User: A phenylalanine on a helix of this target, a DUF6398 domain-containing protein from Bacteroidales, meets all three helices of my 65-residue minibinder. What surrounds it?

Target: MDKQQLKEREARVIELATAFCKEHLDDECAELCTKLVQKLGRKRSCPLQSGRVEIWAAASVYTICSINFMFSKSSRLNTSSAEIADHFGASGSTIAQKSRVIKDLLKISNVFDPNFSLKEIADNNPFNHLVMRNGFIFFDE

Starting binder: SREEFRRTLEELLEIIDRSPGKPTEEEKEELKKFARKAFSIAEDSEIDAANLMDYFRDAIAKLRQ

The two are predicted to dock like this:
Amino acid sequence: MDKQQLKEREARVIELATAFCKEHLDDECAELCTKLVQKLGRKRSCPLQSGRVEIWAAASVYTICSINFMFSKSSRLNTSSAEIADHFGASGSTIAQKSRVIKDLLKISNVFDPNFSLKEIADNNPFNHLVMRNGFIFFDE
Amino acid sequence: SREEFRRTLEELLEIIDRSPGKPTEEEKEELKKFARKAFSIAEDSEIDAANLMDYFRDAIAKLRQ
């Protein structure tokens, strides 16, 4: 697949993922999905080269949701694995498998990832500020 | 499991309390308050609960020497 074809697939994945986010979540989730997919597109062995664009869009949405507790009914922004699967026409297990591929490739934490967390979540995590020095634990701020 | 989820929270709270050095009592309470809230939110989702447990198991490892 040449460079332009890959860019067109990347743009299509972003379009599909952000449409779901704007309908079911918010614009910040759409921005995080865009960031995620752009990072995938810069990988030398980019996984977007093969497979259905709908599956990669679903996996990108799923990944952002899983980092930010969006499968929990108590969260301000909430969806489900089933809602994502139904929207994109893919199985929940396929989506979860591809999300694992994304997290492994981009080295994303399961939750609270500093690059893919909502601002409201990232700003409130005191565990991000722990620094270990000379056997002691500090807050860096 | 639900028991494992609860036990992970209990272990985290205990290790924060026993942390040597610099966390003040206020900082320990902030960490514990955040952990309890996160566990309460994630409790009703198997996906979120599993991911949260993995994160806090890594935090427990970092808090142990």
């Amino acid at each position: 697949m040449d460079k332009q074809q890959l860019k067109e697939r990347e743009a299509r994945v972003i379009e599909l993922a952000t449409a779901f986010c704007k309908e079911h979540l918010d614009d910040e989730c759409a921005e995080l999905c865009t960031k995620l997919v752009q990072k995938l597109g810069r990988k030398r062995s980019c996984p977007l080269q093969s497979g259905r664009v709908e599956i990669w869009a679903a996996a990108s949405v799923y990944t952002i949701c899983s980092i930010n507790f969006m499968f929990s009914k108590s969260s301000r922004l909430n969806t489900s694995s089933a809602e994502i699967a139904d929207h994109f026409g893919a199985s929940g297990s396929t989506i979860a498998q591809k999300s694992r591929v994304i997290k492994d490739l981009l080295k994303i934490s399961n939750v609270f990832d500093p690059n893919f967390s909502l601002k409201e979540i990232a700003d409130n995590n005191p565990f991000n500020h722990l620094v270990m020095r000379n056997g002691f634990i500090f807050f860096d701020e | 499991s639900r028991e494992e989820f609860r036990r992970t929270l209990e272990e985290l709270l205990e290790i924060i309390d026993r942390s040597p050095g610099k966390p003040t009592e206020e900082e320990k309470e902030e960490l514990k308050k955040f952990a309890r809230k996160a566990f309460s939110i994630a409790e009703d989702s198997e996906i979120d609960a599993a991911n949260l447990m993995d994160y806090f198991r890594d935090a427990i490892a970092k808090l142990r020497q």

Expert: That is the target's Phe127, touched by binder Ile16, Leu31, Phe34 and Phe56. The site extends to target strands carrying Leu130, Ile137 and Phe139, and to target loops carrying Phe69, Phe71, Ser72 and Phe112. All structures and outcomes here are computed rather than measured, so real binding may differ.

User: The first trial changes the binder's third helix with K62L. What happens?

Expert: Binder Lys62 only grazes target Met132. With leucine, the design is expected to bind about as well as before. Leu62 rests against Met132, and binder Pro23 picks up target Phe139, but these contacts bring no clear benefit. The starting sequence remains the working design.

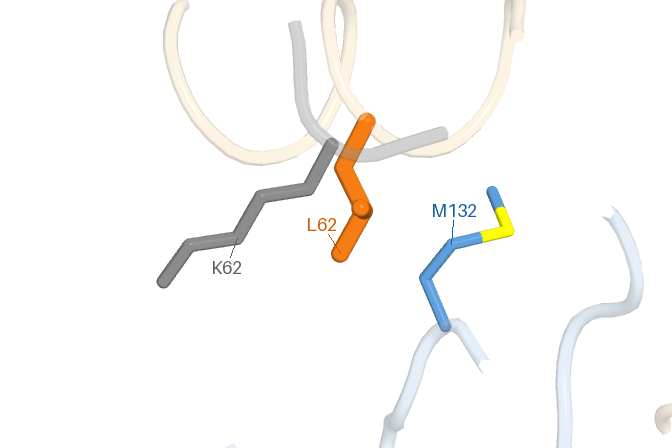
K62L beside target Met132, with the old side chain in gray, the new one in orange and target residues in blue. These views use one predicted model apiece and draw its polar contacts as dashes; some don't hold up in repeat predictions, and the text doesn't count them.

User: What about K22R/L31M/I47E?

Expert: In the binder, loop residue Lys22 brushes target Ile137 and Phe138. Leu31 in helix 2 sits against target Pro126, Phe127, Leu130 and Phe139, and Ile47 in helix 3 against target Tyr62 and Phe71. This variant is expected to be a much weaker binder and is dropped.

Arg22 finds no lasting partner, Met31 keeps only Pro126 and Phe127, and Glu47 trades its packing for a hydrogen bond to Tyr62. Losing nonpolar contact in two patches probably hurts, though no single change can be blamed.

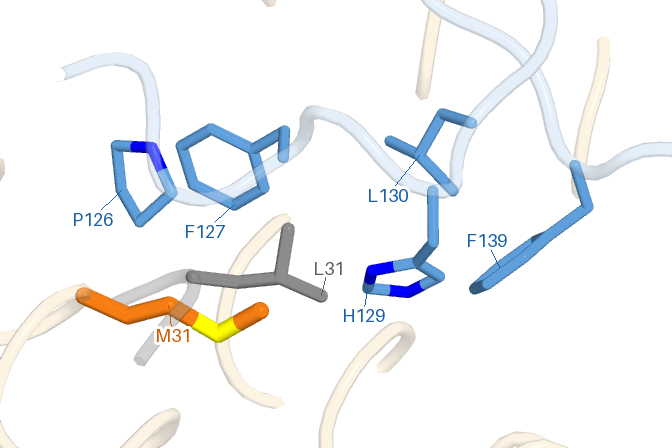
L31M among target Pro126, Phe127, Leu130 and Phe139.

User: How does K22T/P23I/S45D fare?

Expert: All three lie in binder loops. Lys22 and Pro23 skim the target strand around Ile137, while Ser45 touches target Phe71 and Ser72. The result is expected to be a stronger binder, and it becomes the working design.

Thr22 hydrogen-bonds to the backbone of target Ile137 and leans on Phe138, while Ile23 packs against Ile137. Asp45 keeps the serine's partners, and binder Ala35 gains target Phe127. A better grip on the strand is a plausible cause, but the changes are not tested separately.

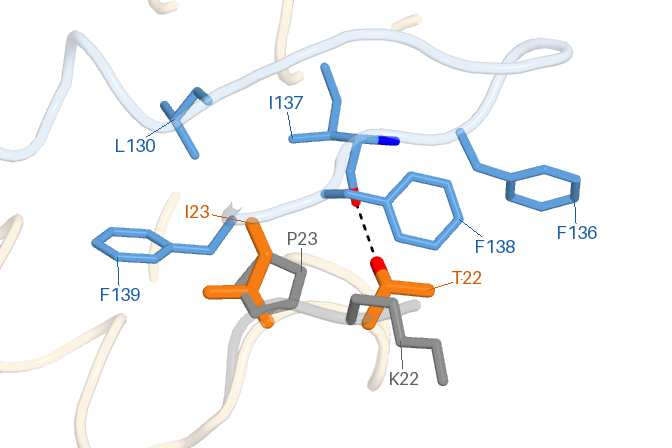
K22T and P23I beside target Phe136, Ile137, Phe138 and Phe139.

User: And F34S/A35F/D48V on top of that?

Expert: In binder helix 2, Phe34 contacts target Phe112, Asn125, Pro126 and Phe127, and Ala35 also meets Phe127. Binder Asp48, in helix 3, touches target Phe69 and Phe71 and hydrogen-bonds to Ser72 and the Phe71 backbone. A far weaker binder is expected, so the working design stays.

The variant cannot be placed reliably on the target, leaving no new contacts to read. Removing one ring and adding another next door may spoil the fit around Phe127, and valine cannot make the aspartate's side-chain hydrogen bonds.

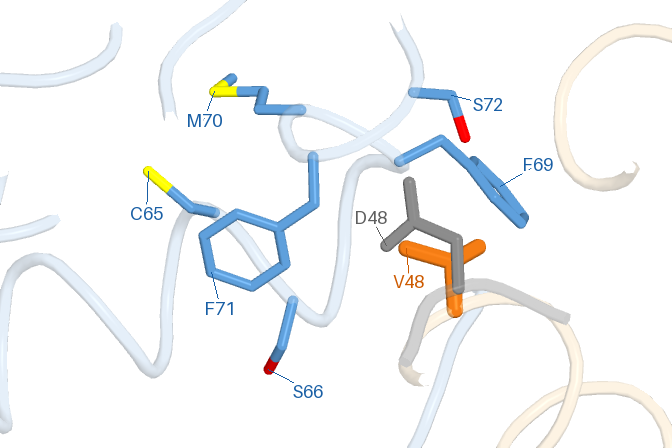
D48V overlaid on the working design's pose, near target Phe69, Phe71 and Ser72.

User: What does D48S do alone?

Expert: It replaces that same aspartate, with its hydrogen bonds to the target's Phe71 and Ser72 loop. This design is expected to be a stronger binder, and D48S joins the working design.

Ser48 touches only target Phe69. Elsewhere, binder Asn51 gains hydrogen bonds to the backbone of target Ser66 and Asn110, and binder Tyr55 reaches Phe127, although binder Ile23 and Asp44 lose contacts. A small neutral side chain may be easier to bury beside aromatic rings than a charged one, letting helix 3 settle differently.

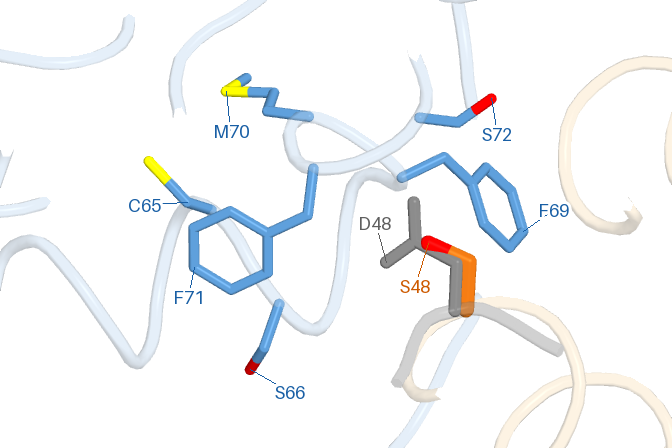
D48S near target Ser66, Phe69, Phe71 and Ser72.

User: What follows from A38Y, in helix 2?

Expert: Binder Ala38 hardly reaches target Phe112. The tyrosine version is expected to be a weaker binder and is set aside. Its ring does lie against target Phe69 and Phe112, but binder Ile16 and Ala35 lose Phe127, and binder Ile41 loses its backbone hydrogen bond to target Ser72. The added bulk seems to make local contacts by displacing others.

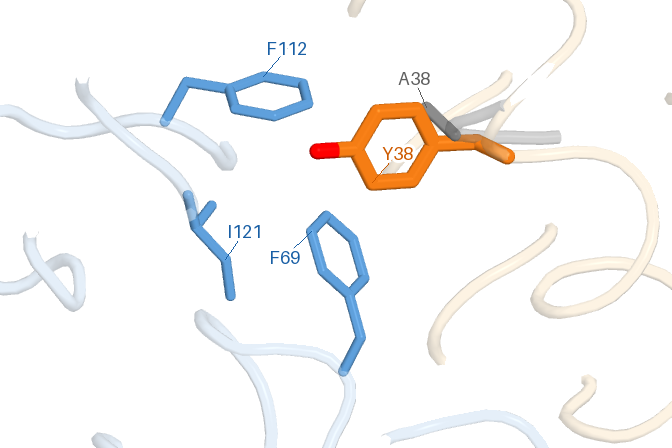
A38Y with target Phe69, Phe112 and Ile121.

User: And A59K, in helix 3?

Expert: Binder Ala59 sits against target Phe127. Lysine is expected to make a weaker binder, so alanine stays. Lys59 hydrogen-bonds to the Phe127 backbone and binder Ser19 gains target Ile137, but binder Glu30, Ala35 and Ala42 all lose packing. A long, charged side chain probably fits this close approach less well than a methyl group.

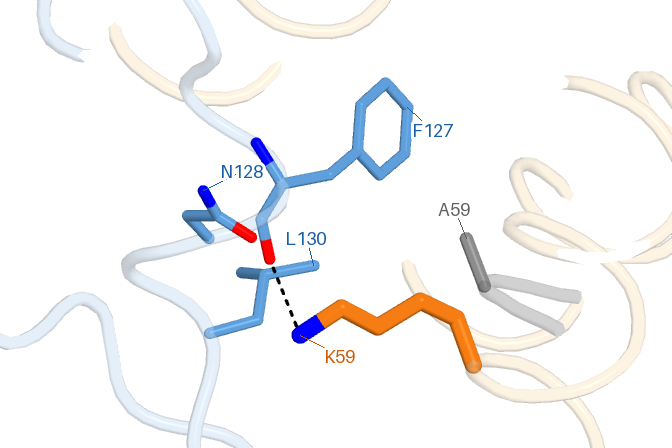
A59K beside target Phe127, Asn128 and Leu130.

User: What about T22M?

Expert: Binder Thr22 hydrogen-bonds to the backbone of target Ile137 and touches Phe138. A weaker binder is expected, and the change is not kept. Met22 retains Phe138 but loses the hydrogen bond, while its binder neighbors gain packing on target Phe136 and Ile137. This suggests that a short polar side chain suits the strand better than extra nonpolar surface does.

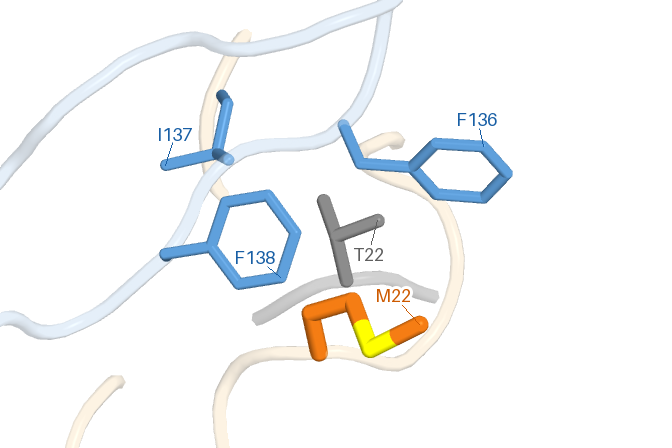
T22M alongside target Phe136, Ile137 and Phe138.

User: How does the L31Y/I41N/D44Y trial come out?

Expert: Binder Leu31 occupies the patch formed by target Pro126, Phe127, Leu130 and Phe139. Binder Ile41, in helix 2, touches target Phe69 and Ser75 and makes a backbone hydrogen bond to Ser72. Asp44, in the following loop, hydrogen-bonds to target Ser74. The combination is expected to be a much weaker binder and is discarded.

No dependable arrangement of the complex emerges. Tyrosine might crowd the leucine's patch, and the other changes might loosen the hold on the target loop, but their shares are unknown.

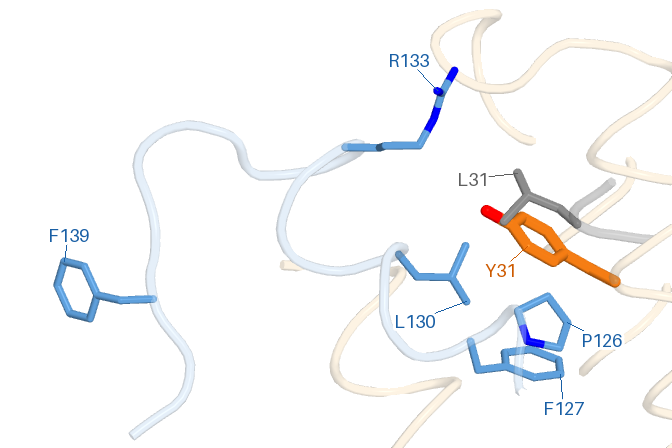
L31Y with target Pro126, Phe127, Leu130 and Phe139.

User: What happens with E30W?

Expert: Glu30, in binder helix 2, rests on target Pro126. With tryptophan, the design is expected to be a weaker binder, so glutamate remains. Trp30 spreads across target Asn124, Pro126, His129 and Phe139. Farther away, binder Ile47 loses target Phe71, binder Asn51 loses its bond to target Ser66, and binder Asp44 switches partners. Accommodating the large ring may disturb the other end of the interface.

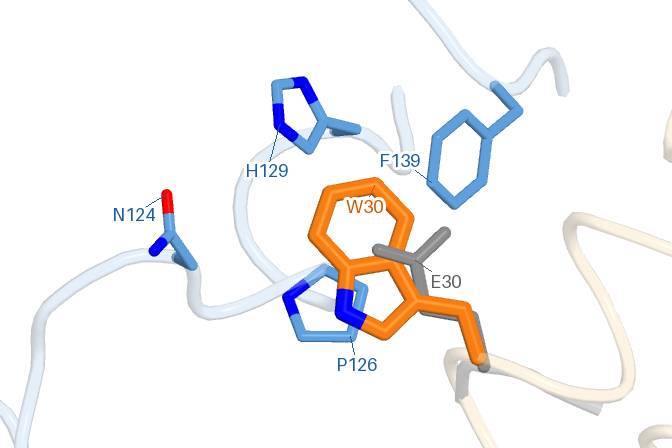
E30W among target Asn124, Pro126, His129 and Phe139.

User: And E27H/E30R/A35S, all in helix 2?

Expert: Binder Glu27, Glu30 and Ala35 touch target Phe139, Pro126 and Phe127, respectively. This is expected to be a weaker binder, leaving the working design unchanged. His27 keeps Phe139, and Arg30 reaches that ring too while forming a salt bridge with target Glu141. Ser35, however, scarcely meets Phe127, and binder Ile41, Ala42 and Asp44 lose target loop contacts. Those losses may outweigh the new charge pair.

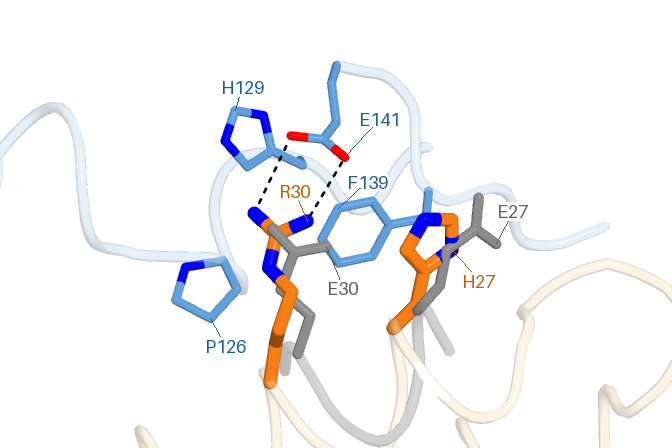
E30R and E27H near target Pro126, Phe139 and Glu141.

User: What does F34I do?

Expert: Binder Phe34 lies against target Phe112, Asn125, Pro126 and Phe127. The variant is expected to be a comparable binder, and phenylalanine is retained. Ile34 contacts target Asn124, Pro126 and His129. Binder Ile16 and Leu31 lose Phe127, while binder Phe56 gains Phe112. Apparently the interface can repack around another hydrophobic side chain here.

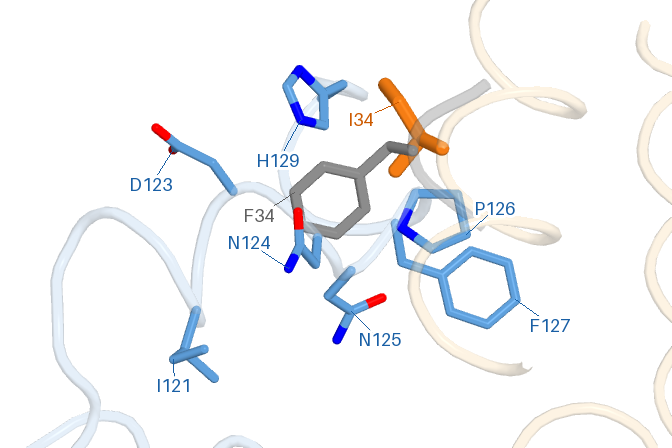
F34I beside target Asn124, Pro126, Phe127 and His129.

User: What if E30R/A38Y/A59K are combined?

Expert: Binder Glu30 and Ala59 touch target Pro126 and Phe127, respectively, and Ala38 just brushes target Phe112. A far weaker binder is expected, and nothing carries forward. The binder sits differently, with Lys59 against Phe127 but neither Arg30 nor Tyr38 steadily engaged. A38Y and A59K are each unfavorable alone, so together they may prevent the earlier fit.

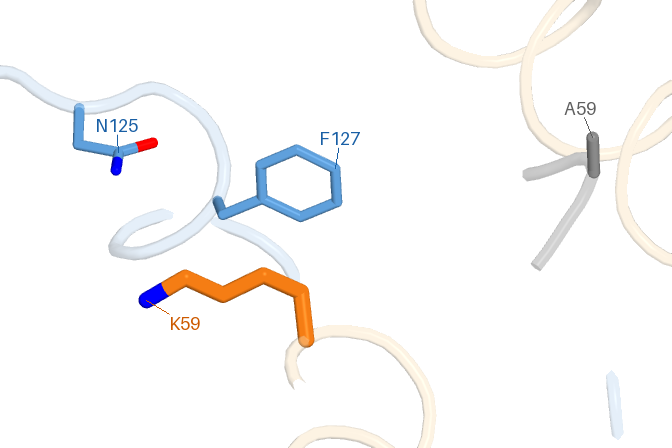
A59K near target Asn125 and Phe127, with the working design overlaid on the variant.

User: And E30R/A38Y/D54E?

Expert: Binder Glu30 and Ala38 start as just described, while Asp54 in helix 3 has no consistent target partner. This too is expected to be a much weaker binder and is dropped. The binder again changes position, and none of the new side chains holds a target contact. Tyr38 is a reasonable suspect given its result alone, but this trial does not isolate it.

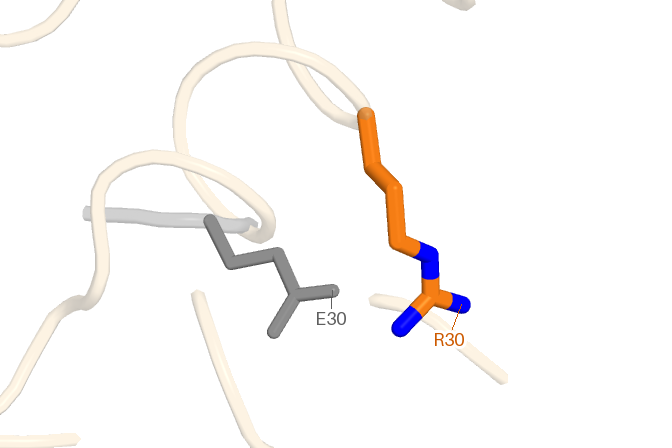
E30R with the working design overlaid on the variant and no target residue near enough to draw.

User: How about L12Y/L52F/L63R?

Expert: Leu12 in binder helix 1 touches target Phe127. In helix 3, Leu52 meets target Phe69 and Phe112, and Leu63 meets target Leu130 and Ile137. The expectation is a far weaker binder, so the leucines stay. The predicted placement is too uncertain to assign contacts. Larger rings may overfill occupied spaces, and arginine would bring charge to a nonpolar patch.

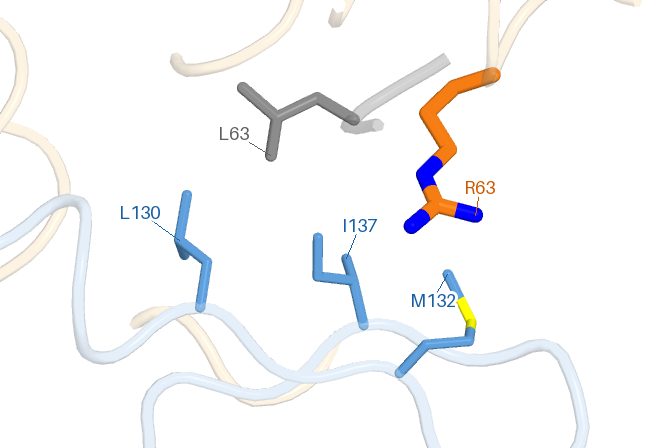
L63R overlaid on the working design's pose, near target Leu130, Met132 and Ile137.

User: What about D44Q?

Expert: Binder Asp44 hydrogen-bonds from its loop to target Ser74. The glutamine variant is expected to be a much weaker binder and is not adopted. Gln44 has no stable partner, binder Ala42 and Ser48 lose target Phe69, and binder Asn51 loses its bond to the backbone of target Asn110. The short carboxylate may help position the loop and both adjoining helices.

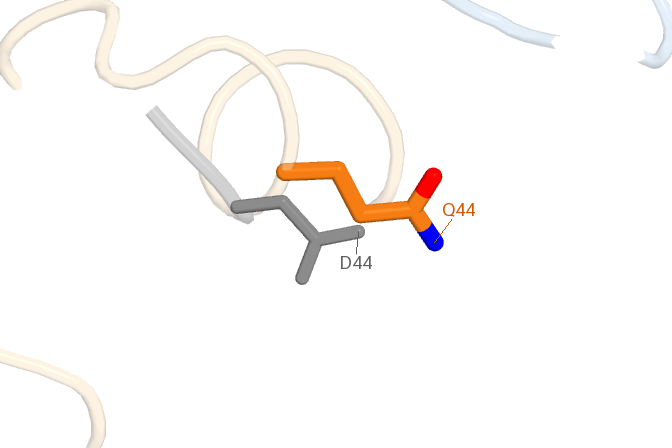
D44Q with the working design overlaid on the variant and no target residue within drawing range.

User: And E30R/A49R/K62L?

Expert: Binder Glu30 touches target Pro126, and Ala49 in helix 3 makes no regular target contact. Binder Lys62 now lies against target Leu130 and Ile137 and hydrogen-bonds to the Leu130 backbone. The variant is expected to be about as strong a binder, so the working design stands.

Arg30 touches target Pro126 and Phe139 and pairs with Glu141, Arg49 stays unengaged, and Leu62 keeps the packing without the hydrogen bond. Binder Asn51 and Leu63 lose contacts, so gains and losses may cancel.

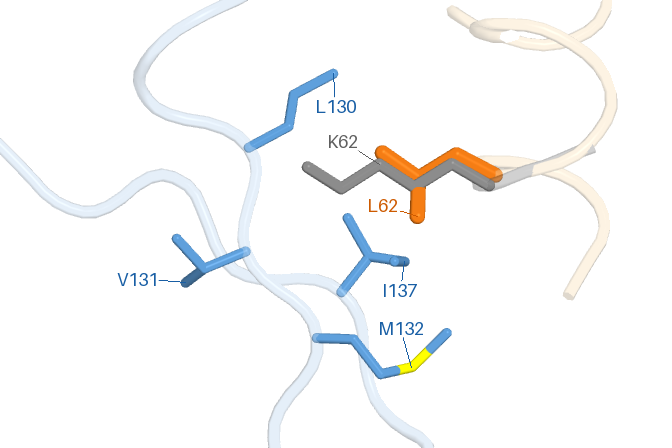
K62L beside target Leu130, Met132 and Ile137.

User: Which design is best overall?

Expert: The one carrying K22T/P23I/S45D/D48S. It is expected to be a much stronger binder than the start, and its interface is predicted with confidence.

Final binder: SREEFRRTLEELLEIIDRSPGTITEEEKEELKKFARKAFSIAEDDEISAANLMDYFRDAIAKLRQ

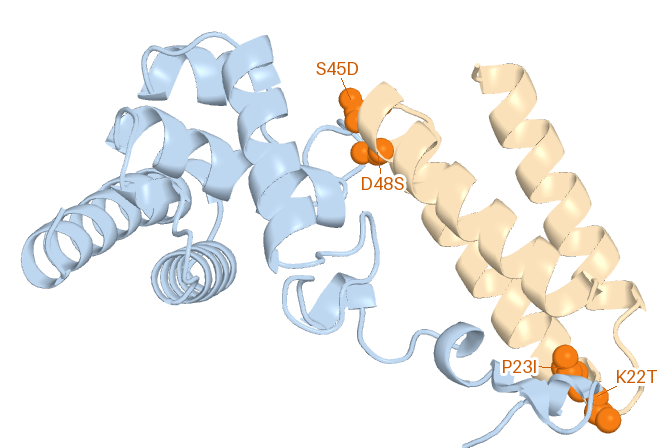
The final complex, with the target in pale blue, the binder in pale orange and the K22T/P23I/S45D/D48S side chains as orange spheres.

User: What does this target want from a binder?

Expert: The predictions favor a closely fitted hydrophobic face. Binder Leu12, Ile16, Leu31, Phe34 and Tyr55 surround target Phe127, binder Leu52 covers target Phe69 and Phe112, and binder Leu63 meets the strands. Position 34 also accepts isoleucine, and position 62 leucine.

At the edges, they favor short polar side chains on the binder: Thr22 bonding to the target's Ile137 backbone, Asp44 bonding to target Ser74, and serine rather than aspartate at 48, with Asn51 nearby reaching the target backbone.

They disfavor replacing binder Ala38 with tyrosine, Ala59 with lysine or Glu30 with tryptophan, and giving up the hydrogen bonds at 22 and 44. Replacing Leu31, Ala35 or the other interface leucines also looks risky, though that evidence comes only from combined changes. A bigger side chain often gains contacts locally while costing others elsewhere, so the predictions favor changes that preserve the fit across the whole site.